The starting design was a nanobody modelled against the preprotein translocase subunit SecB from an unclassified Flavonifractor. The structures and changes in binding described here came from computation, not experiment.

Target: MSSTGNVESIVKLKHLYFDKINFWRSGAKVSANDLVLNFTKSYEFNEAHDGCLVRLECNIHDATNAIIRLSVSVTGEFLCSETNLVRRDQLLRKNTLAILFPYVRSQISLVTAQPELVPIVLPPMNIESVFENSEES

Starting nanobody: QVQLQESGGGLVQPGGSLRLSCAASGSISGINMMGWYRQAPGKQRELVAAILSTGLLLYADSVKGRFTISRDNAKNTVYLQMNSLKPEDTAVYYCTADSSVLKKSYWGQGTQVTVSS

Modelled complex:
């Protein structure tokens, strides 16, 4: 690939889309202290292992799962120009999540900015730390 | 700038309960997440539970329904109530506090939890 006039990053986001935005509420009052969140991730590598579809999903619900439920999932298509195979795999698995997290965070805030609901806002955070320890380079 | 003081670990039989406490002091206004990690011998450290500055809660799948994290803001203290303990919960439990602004994590000294029949 060539692109005149630009310096390419090692990890490049080619395409991004939200594959899921689900929001349901019963209408009952919601306390922020009663909300539980969960993150999931998935990867689909291409055959050359220099590109990956990376998905990051956040699920939020009250403790009973009967008052409010929210799911936001984003998929990004990434390419990585790193030549060292071990480091390339690590970049595609870790840095991609850090790139996707702000999109999930913003969408959660946008969707929950509703009448009579205190918007759910995720703080800035290192998304990698909320997953179990992954193998490191 | 942040000091974390842990307490509450110990030896307990399977099915038993323990409550861990972590008191935070120092420059805590910038902390966006507090929680607990654990590390068993020969294994990688893993997140157990966390509470975000916004009040949102995170749990590892292996502890959901058995462990409860909570916070007392007046005391700047985070608690981990551990019920229905299993031998696989045996580990050193570390209290942590993260500041994304400073890109820094603070760690307690660790407290041993042993679940043994």
């Amino acid at each position: 690939m060539s692109s005149t006039g630009n310096v390419e990053s090692i990890v490049k986001l080619k395409h991004l889309y939200f594959d899921k935005i689900n929001f349901w509420r019963s209408g009952a009052k919601v306390s922020a202290n009663d909300l539980v969140l969960n993150f999931t991730k998935s990867y689909e590598f291409n055959e050359a292992h220099d590109g990956c579809l990376v998905r990051l999903e956040c699920n939020i619900h009250d403790a009973t799962n009967a008052i409010i439920r929210l799911s936001v999932s984003v998929t990004g298509e990434f390419l990585c120009s790193e030549t060292n195979l071990v480091r390339r795999d690590q970049l595609l698995r870790k840095n991609t999540l850090a790139i996707l997290f702000p999109y999930v965070r913003s969408q959660i805030s946008l969707v929950t900015a509703q009448p009579e609901l205190v918007p759910i806002v995720l703080p800035p955070m290192n998304i990698e730390s909320v997953f179990e320890n992954s193998e490191e380079s | 700038q942040v000091q974390l003081q842990e307490s509450g670990g110990g030896l307990v039989q399977p099915g038993g309960s323990l409550r861990l406490s972590c008191a935070a002091s120092g420059s805590i206004s910038g902390i966006n997440m507090m929680g607990w990690y654990r590390q068993a011998p020969g294994k990688q450290r893993e997140l157990v539970a966390a509470i975000l500055s916004t009040g949102l809660l995170l749990y590892a799948d292996s502890v959901k329904g058995r462990f409860t994290i909570s916070r007392d803001n007046a005391k700047n203290t985070v608690y981990l109530q551990m019920n229905s303990l299993k031998p696989e919960d045996t580990a050193v439990y570390y209290c942590t506090a993260d500041s994304s602004v400073l890109k820094k994590s603070y760690w307690g000294q660790g407290t041993q939890v042993t679940v043994s029949s």

Numbering runs sequentially along each chain, not by an antibody scheme. The binder's CDR2 lay along a target strand, with Leu57 making backbone hydrogen bonds to the target's Leu35 and Leu37. Binder residues Asn32, Leu52, Thr54 and Ser100 gathered around the target's Pro123–Met125 loop, while framework Tyr37 hydrogen-bonded to the backbone of target Ser129. Every mutation below is in the binder, and the parent is the best design up to that point.

## Candidate 1

In Tyr59→Phe/Asp98→Thr, the original tyrosine rested on target Val36 and the aspartate grazed target Ser129. Modelled with the target, this variant seemed a far weaker binder. It had no reliable placement, so the cause was unclear, though both mutations reduced hydrogen-bonding options.

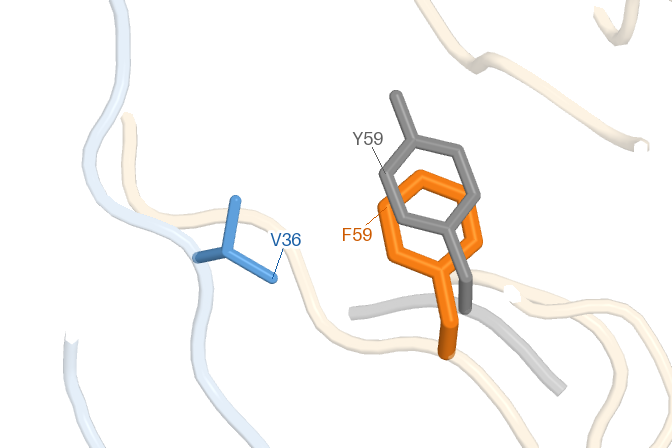
Tyr59→Phe beside target Val36, with the old side chain gray, the new one orange and target residues blue. Throughout, dashed lines are the polar contacts of just the one model drawn; the description keeps to bonds found in a majority of the models.

## Candidate 2

Asn32→Met/Thr54→Ile changed two residues touching target Pro123, with Asn32 also hydrogen-bonding to the backbone of target Pro124. When these were introduced, predicted binding declined steeply. No dependable complex emerged. Methionine could not supply that hydrogen bond, and either larger side chain may have crowded the loop.

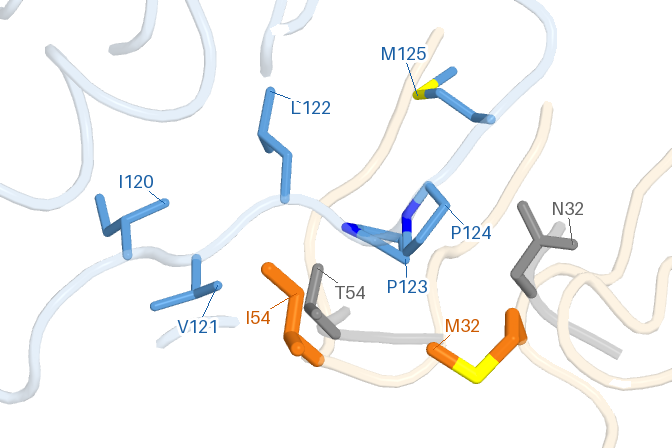
Asn32→Met/Thr54→Ile along the target's Ile120–Met125 stretch.

## Candidate 3

Ser53→Ala/Leu57→Gln replaced a serine that brushed target Pro123 and the strand-pairing leucine, whose side chain met target Val36. Predicted recognition of the target was much poorer, and the binding geometry was uncertain. Glutamine could in principle make the same backbone bonds, so the contacts offered no clear explanation.

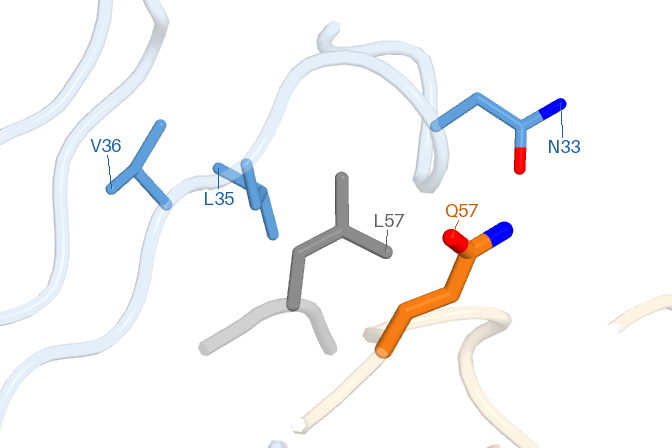
Leu57→Gln near target Asn33, Leu35 and Val36.

## Candidate 4

Leu52→Asp/Leu56→Thr altered one leucine lying against target Pro123 and Met125, and another against target Leu35, Leu37 and Ile120. The computed effect was to weaken binding greatly, leaving no convincing pose. Both replacements were smaller and more polar, and burying aspartate among nonpolar groups would probably be especially costly.

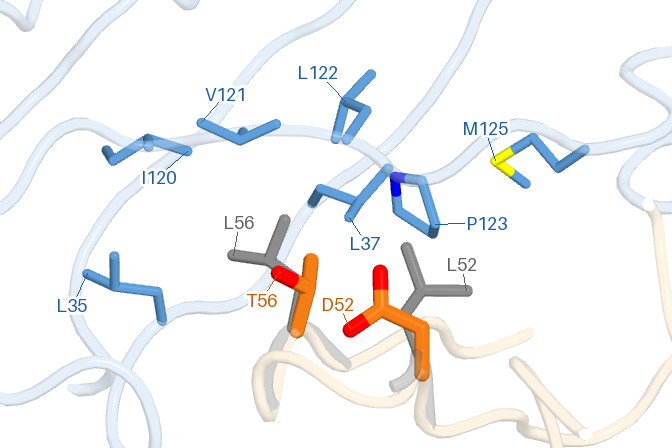
Leu52→Asp/Leu56→Thr overlaid on the parent's pose, with target Leu35, Leu37, Ile120, Pro123 and Met125.

## Candidate 5

Leu57→Lys/Leu58→Met changed the strand-pairing residue and its neighbour, which contacted target Leu37, Phe39 and Val130. In the modelled complex, this variant appeared a stronger binder, and it became the parent.

Lys57 kept the backbone pairing and, while giving up target Val36, gained a hydrogen bond to the backbone of target Asn33. Met58 retained the leucine's partners, and binder Leu56 shifted from target Leu35 to Ala32. Lysine's reach and methionine's flexibility could each have helped.

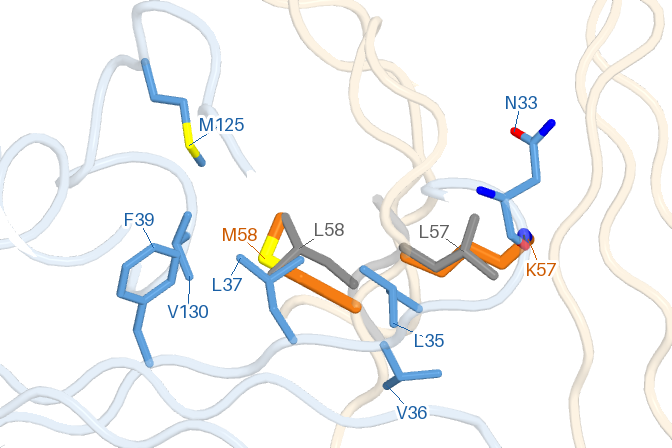
Leu57→Lys/Leu58→Met with target Asn33, Leu35, Leu37, Phe39 and Val130.

## Candidate 6

Before Leu56→Val/Ser100→Arg, the leucine touched target Ala32 and Leu37, and the serine sat against target Pro124 and Met125. With these mutations, predicted binding fell sharply. The binder found no well-defined position. Valine may have been too short for its patch, or arginine too large beside the loop.

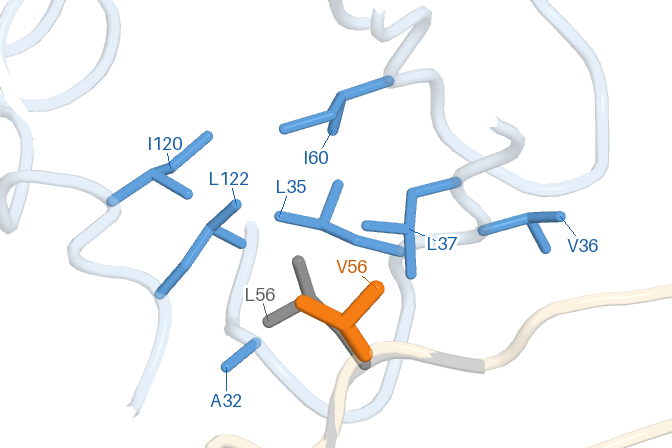
Leu56→Val overlaid on the parent's pose, near target Ala32, Leu35 and Leu37.

## Candidate 7

Lys57→Asn/Tyr106→Glu replaced the lysine bonded to target Asn33 and a tyrosine with no consistent target contact. Computed recognition was far poorer.

Asn57 preserved the strand pairing but lost the Asn33 bond, plausibly because it was too short. Binder Leu56 moved back from target Ala32 to Leu35, and binder Ser100 lost target Pro124. Glu106 made no steady contact either, although an indirect effect of its charge remained possible.

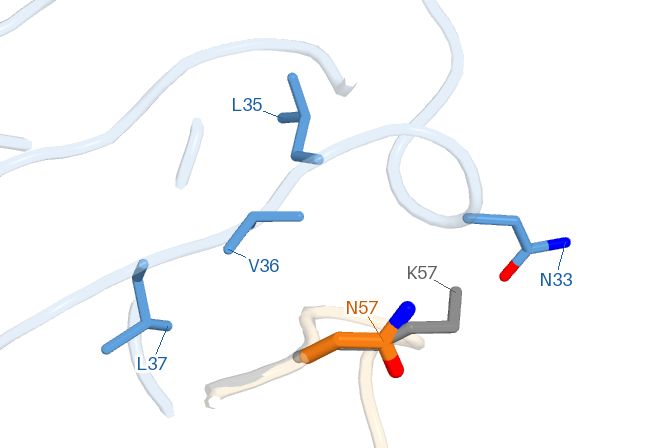
Lys57→Asn beside target Asn33, Leu35, Val36 and Leu37.

## Candidate 8

Ser53→Arg/Ser100→Trp changed two serines, the first skimming target Pro123 and the second touching target Pro124 and Met125. The pair was predicted to weaken binding severely. No trustworthy arrangement was found, perhaps because one or both bulky side chains lacked room against this proline-rich loop.

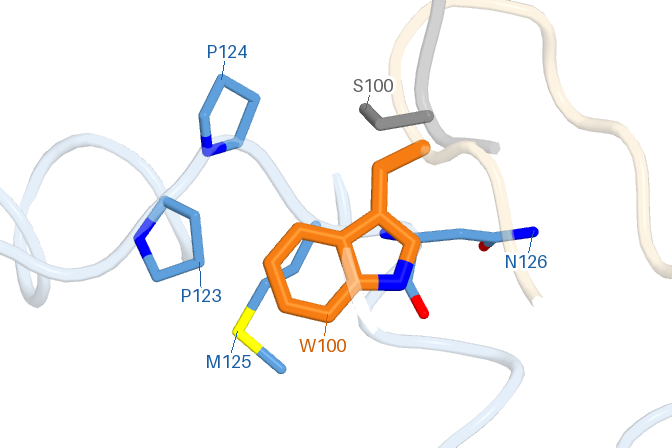
Ser100→Trp overlaid on the parent's pose, beside target Pro123–Asn126.

## Candidate 9

Thr54→Val/Lys57→Leu replaced a threonine touching target Pro123 and restored the starting residue where lysine reached target Asn33. The modelled variant seemed a weaker binder.

Val54 still met Pro123 and Leu57 still paired with the strand, but the Asn33 bond disappeared, as did binder Ser100's contact with target Met125. Since valine closely matches threonine in shape, losing the lysine was the likelier cause.

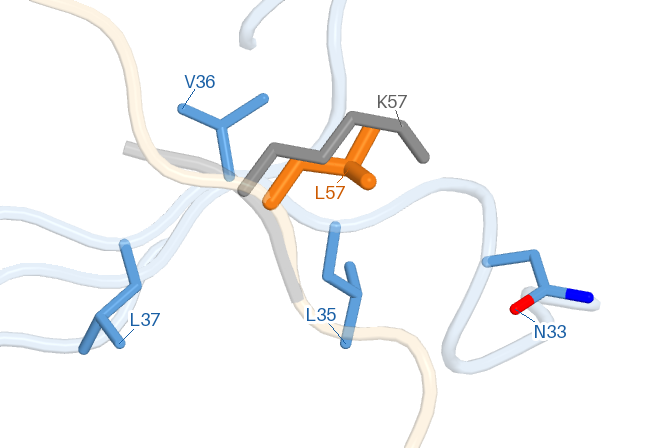
Lys57→Leu with target Asn33, Leu35, Val36 and Leu37.

## Candidate 10

Leu56→Lys/Lys57→Gly exchanged the leucine against target Ala32 and Leu37 and the lysine bonded to target Asn33 and the strand. Once these were introduced, computed binding dropped heavily, with no credible docking arrangement. A charge probably suited the nonpolar patch poorly, and glycine may have loosened the paired backbone.

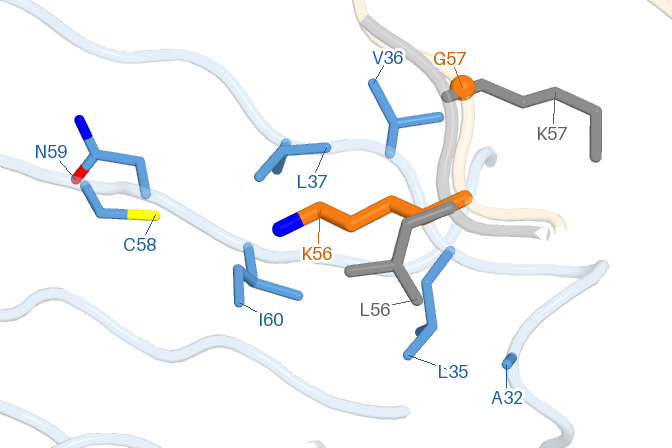
Leu56→Lys/Lys57→Gly overlaid on the parent's pose, near target Ala32 and Leu35–Leu37.

## Candidate 11

Asp98→Ser/Tyr106→Phe changed an aspartate that hydrogen-bonded to target Ser129 in this parent, plus the tyrosine lacking a steady partner. Predicted recognition was poorer.

Neither new residue held a stable target contact, and binder Ser100 lost target Met125. The missing Ser129 bond was the simplest explanation, as serine is shorter than aspartate and lacks its carboxylate.

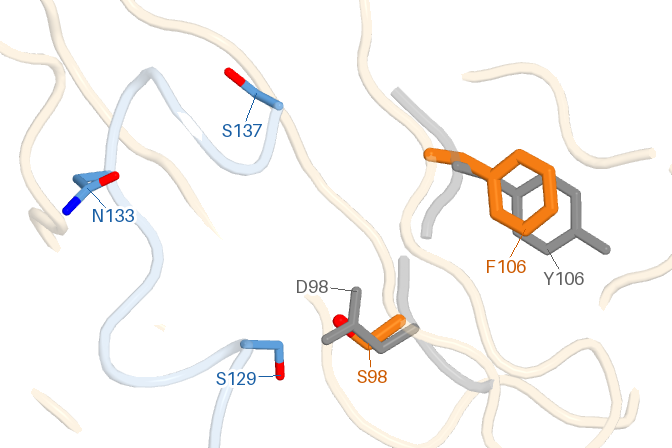
Asp98→Ser/Tyr106→Phe with target Ser129, Asn133 and Ser137.

## Candidate 12

Asn32→Phe/Met58→Tyr replaced an asparagine that only lightly touched target Pro123 and Pro124 in this parent, and the methionine nestled against target Leu37, Phe39 and Val130. The expected effect was to weaken binding drastically. The pose was unresolved, and either rigid ring might have been too bulky for its site.

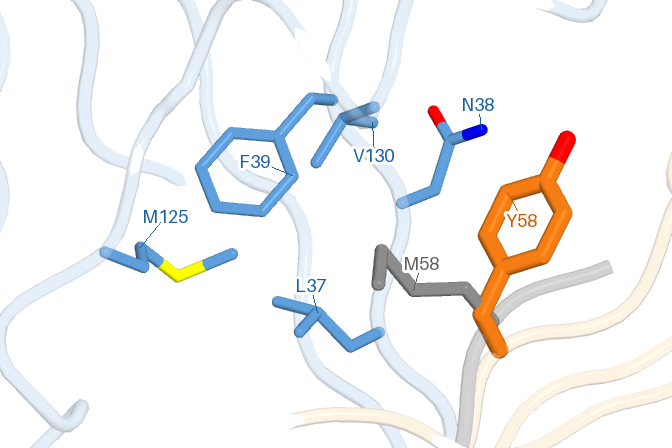
Met58→Tyr among target Leu37, Phe39, Met125 and Val130.

## Candidate 13

Leu56→Ile/Ser100→Ala changed the leucine on target Ala32 and Leu37 and the serine on target Pro124 and Met125. Modelled in the complex, this variant looked a stronger binder, and it became the new parent.

Ile56 touched target Ala32, Leu35 and Leu37 together, and Ala100 kept the serine's partners, although binder Leu52 lost a contact with target Leu37. Isoleucine's branching may have fitted the strand better, while alanine offered a small nonpolar surface to the loop. Their contributions could not be separated.

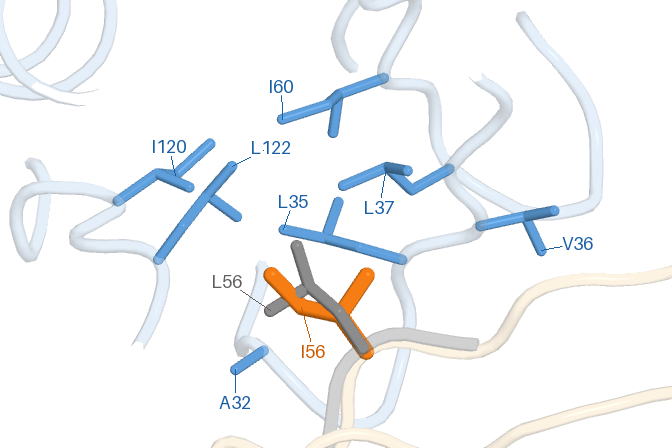
Leu56→Ile with target Ala32, Leu35, Leu37 and Ile120.

## Candidate 14

Ile56→Ser/Ala100→Val revisited those residues, which lay against target Ala32, Leu35 and Leu37 and against target Pro124 and Met125, respectively. With this pair in the parent, predicted binding declined dramatically.

The nanobody adopted a different pose, with Ser56 hydrogen-bonding to target Glu47 and Val100 touching target Glu44. Lost hydrophobic bulk at 56 or crowding at 100 may have undermined the original site.

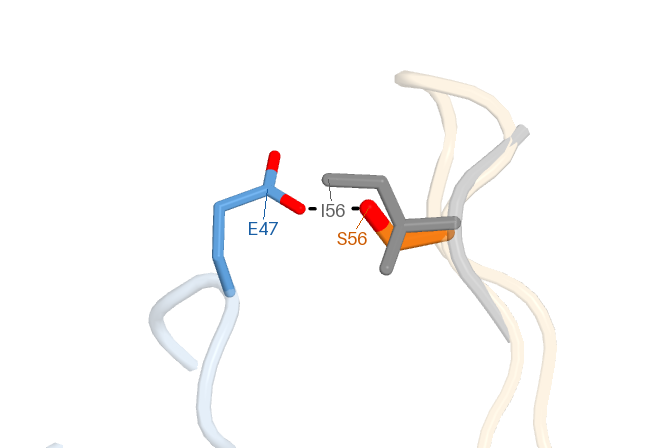
Ile56→Ser with target Glu47.

## Candidate 15

In Asn32→Asp/Thr54→Val, the asparagine had touched target Pro123 and hydrogen-bonded to the Pro124 backbone, while the threonine grazed target Ala32, Asn33, Val121 and Pro123. Predicted recognition was essentially intact, and the parent was retained.

Asp32 contacted both prolines without the hydrogen bond, Val54 remained peripheral, and binder Ile56 picked up target Val36. Both mutations preserved side-chain shape, which probably explained the tolerance.

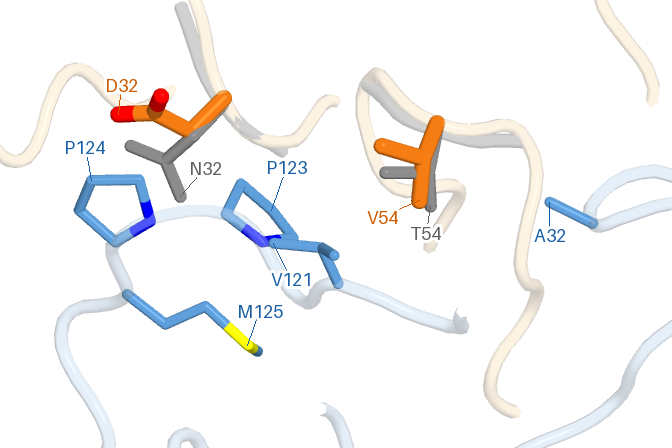
Asn32→Asp/Thr54→Val near target Ala32, Val121, Pro123 and Pro124.

## Candidate 16

Asn32→Asp/Val101→Ala paired the same change beside target Pro123 and Pro124 with the shortening of a valine that had no lasting target contact. These mutations left computed binding about as it was, so the parent stayed.

Asp32 touched Pro123, and Ala101 had no steady partner. The asparagine's hydrogen bond again seemed dispensable, suggesting that size mattered more there.

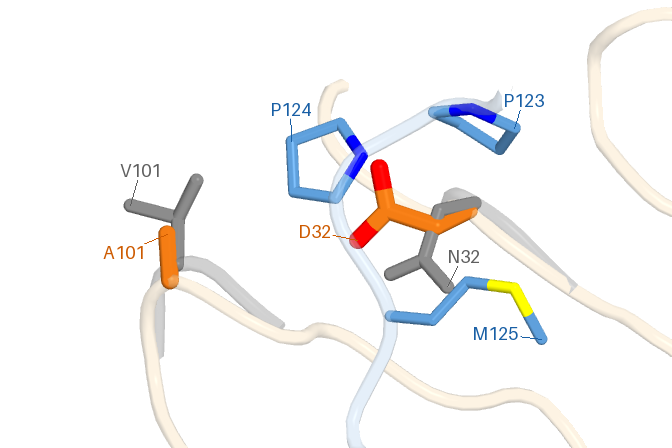
Asn32→Asp/Val101→Ala with target Pro123, Pro124 and Met125.

## What the predictions favored

The best design was candidate 13, carrying Leu56→Ile/Leu57→Lys/Leu58→Met/Ser100→Ala. It was predicted to bind far better than the start, with a confidently modelled interface.

Final nanobody: QVQLQESGGGLVQPGGSLRLSCAASGSISGINMMGWYRQAPGKQRELVAAILSTGIKMYADSVKGRFTISRDNAKNTVYLQMNSLKPEDTAVYYCTADSAVLKKSYWGQGTQVTVSS

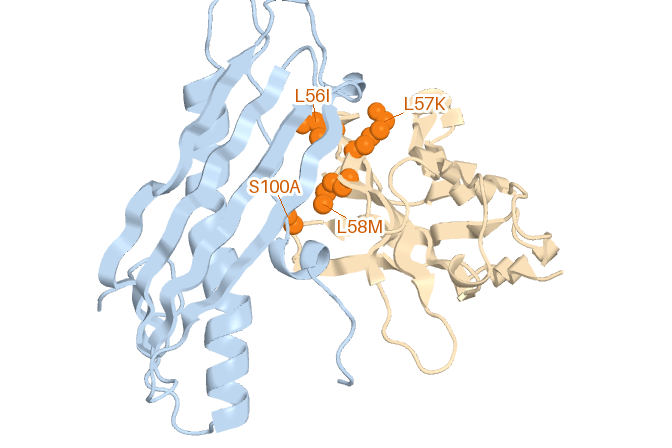
The final complex, with the target pale blue, the binder pale orange and side chains differing from the start as orange spheres.

Along the target's Leu35–Phe39 strand, the predictions favored backbone pairing flanked by aliphatic side chains. In the binder, that meant Ile56 against target Ala32, Leu35 and Leu37, Met58 against target Leu37, Phe39 and Val130, and between them Lys57, long enough to reach target Asn33. Binder Tyr59 covered target Val36.

At the target's Pro123–Met125 loop, they favored nonpolar Leu52, a small Ala100 and compact residues at binder positions 32 and 54. Around the target's Ser129–Glu132 region, binder Asp98 appeared worth keeping for its hydrogen bond. Binder Tyr37 also bonded to target Ser129, Met33 touched target Val130 and Arg45 formed a salt bridge with target Glu132, though none of these was varied.

The changes to avoid, judging from predictions on paired mutations, were polar or charged residues at binder positions 52 and 56, a shorter side chain at 56 or 57, an aromatic ring at 58, and extra bulk at 32, 53, 54 or 100.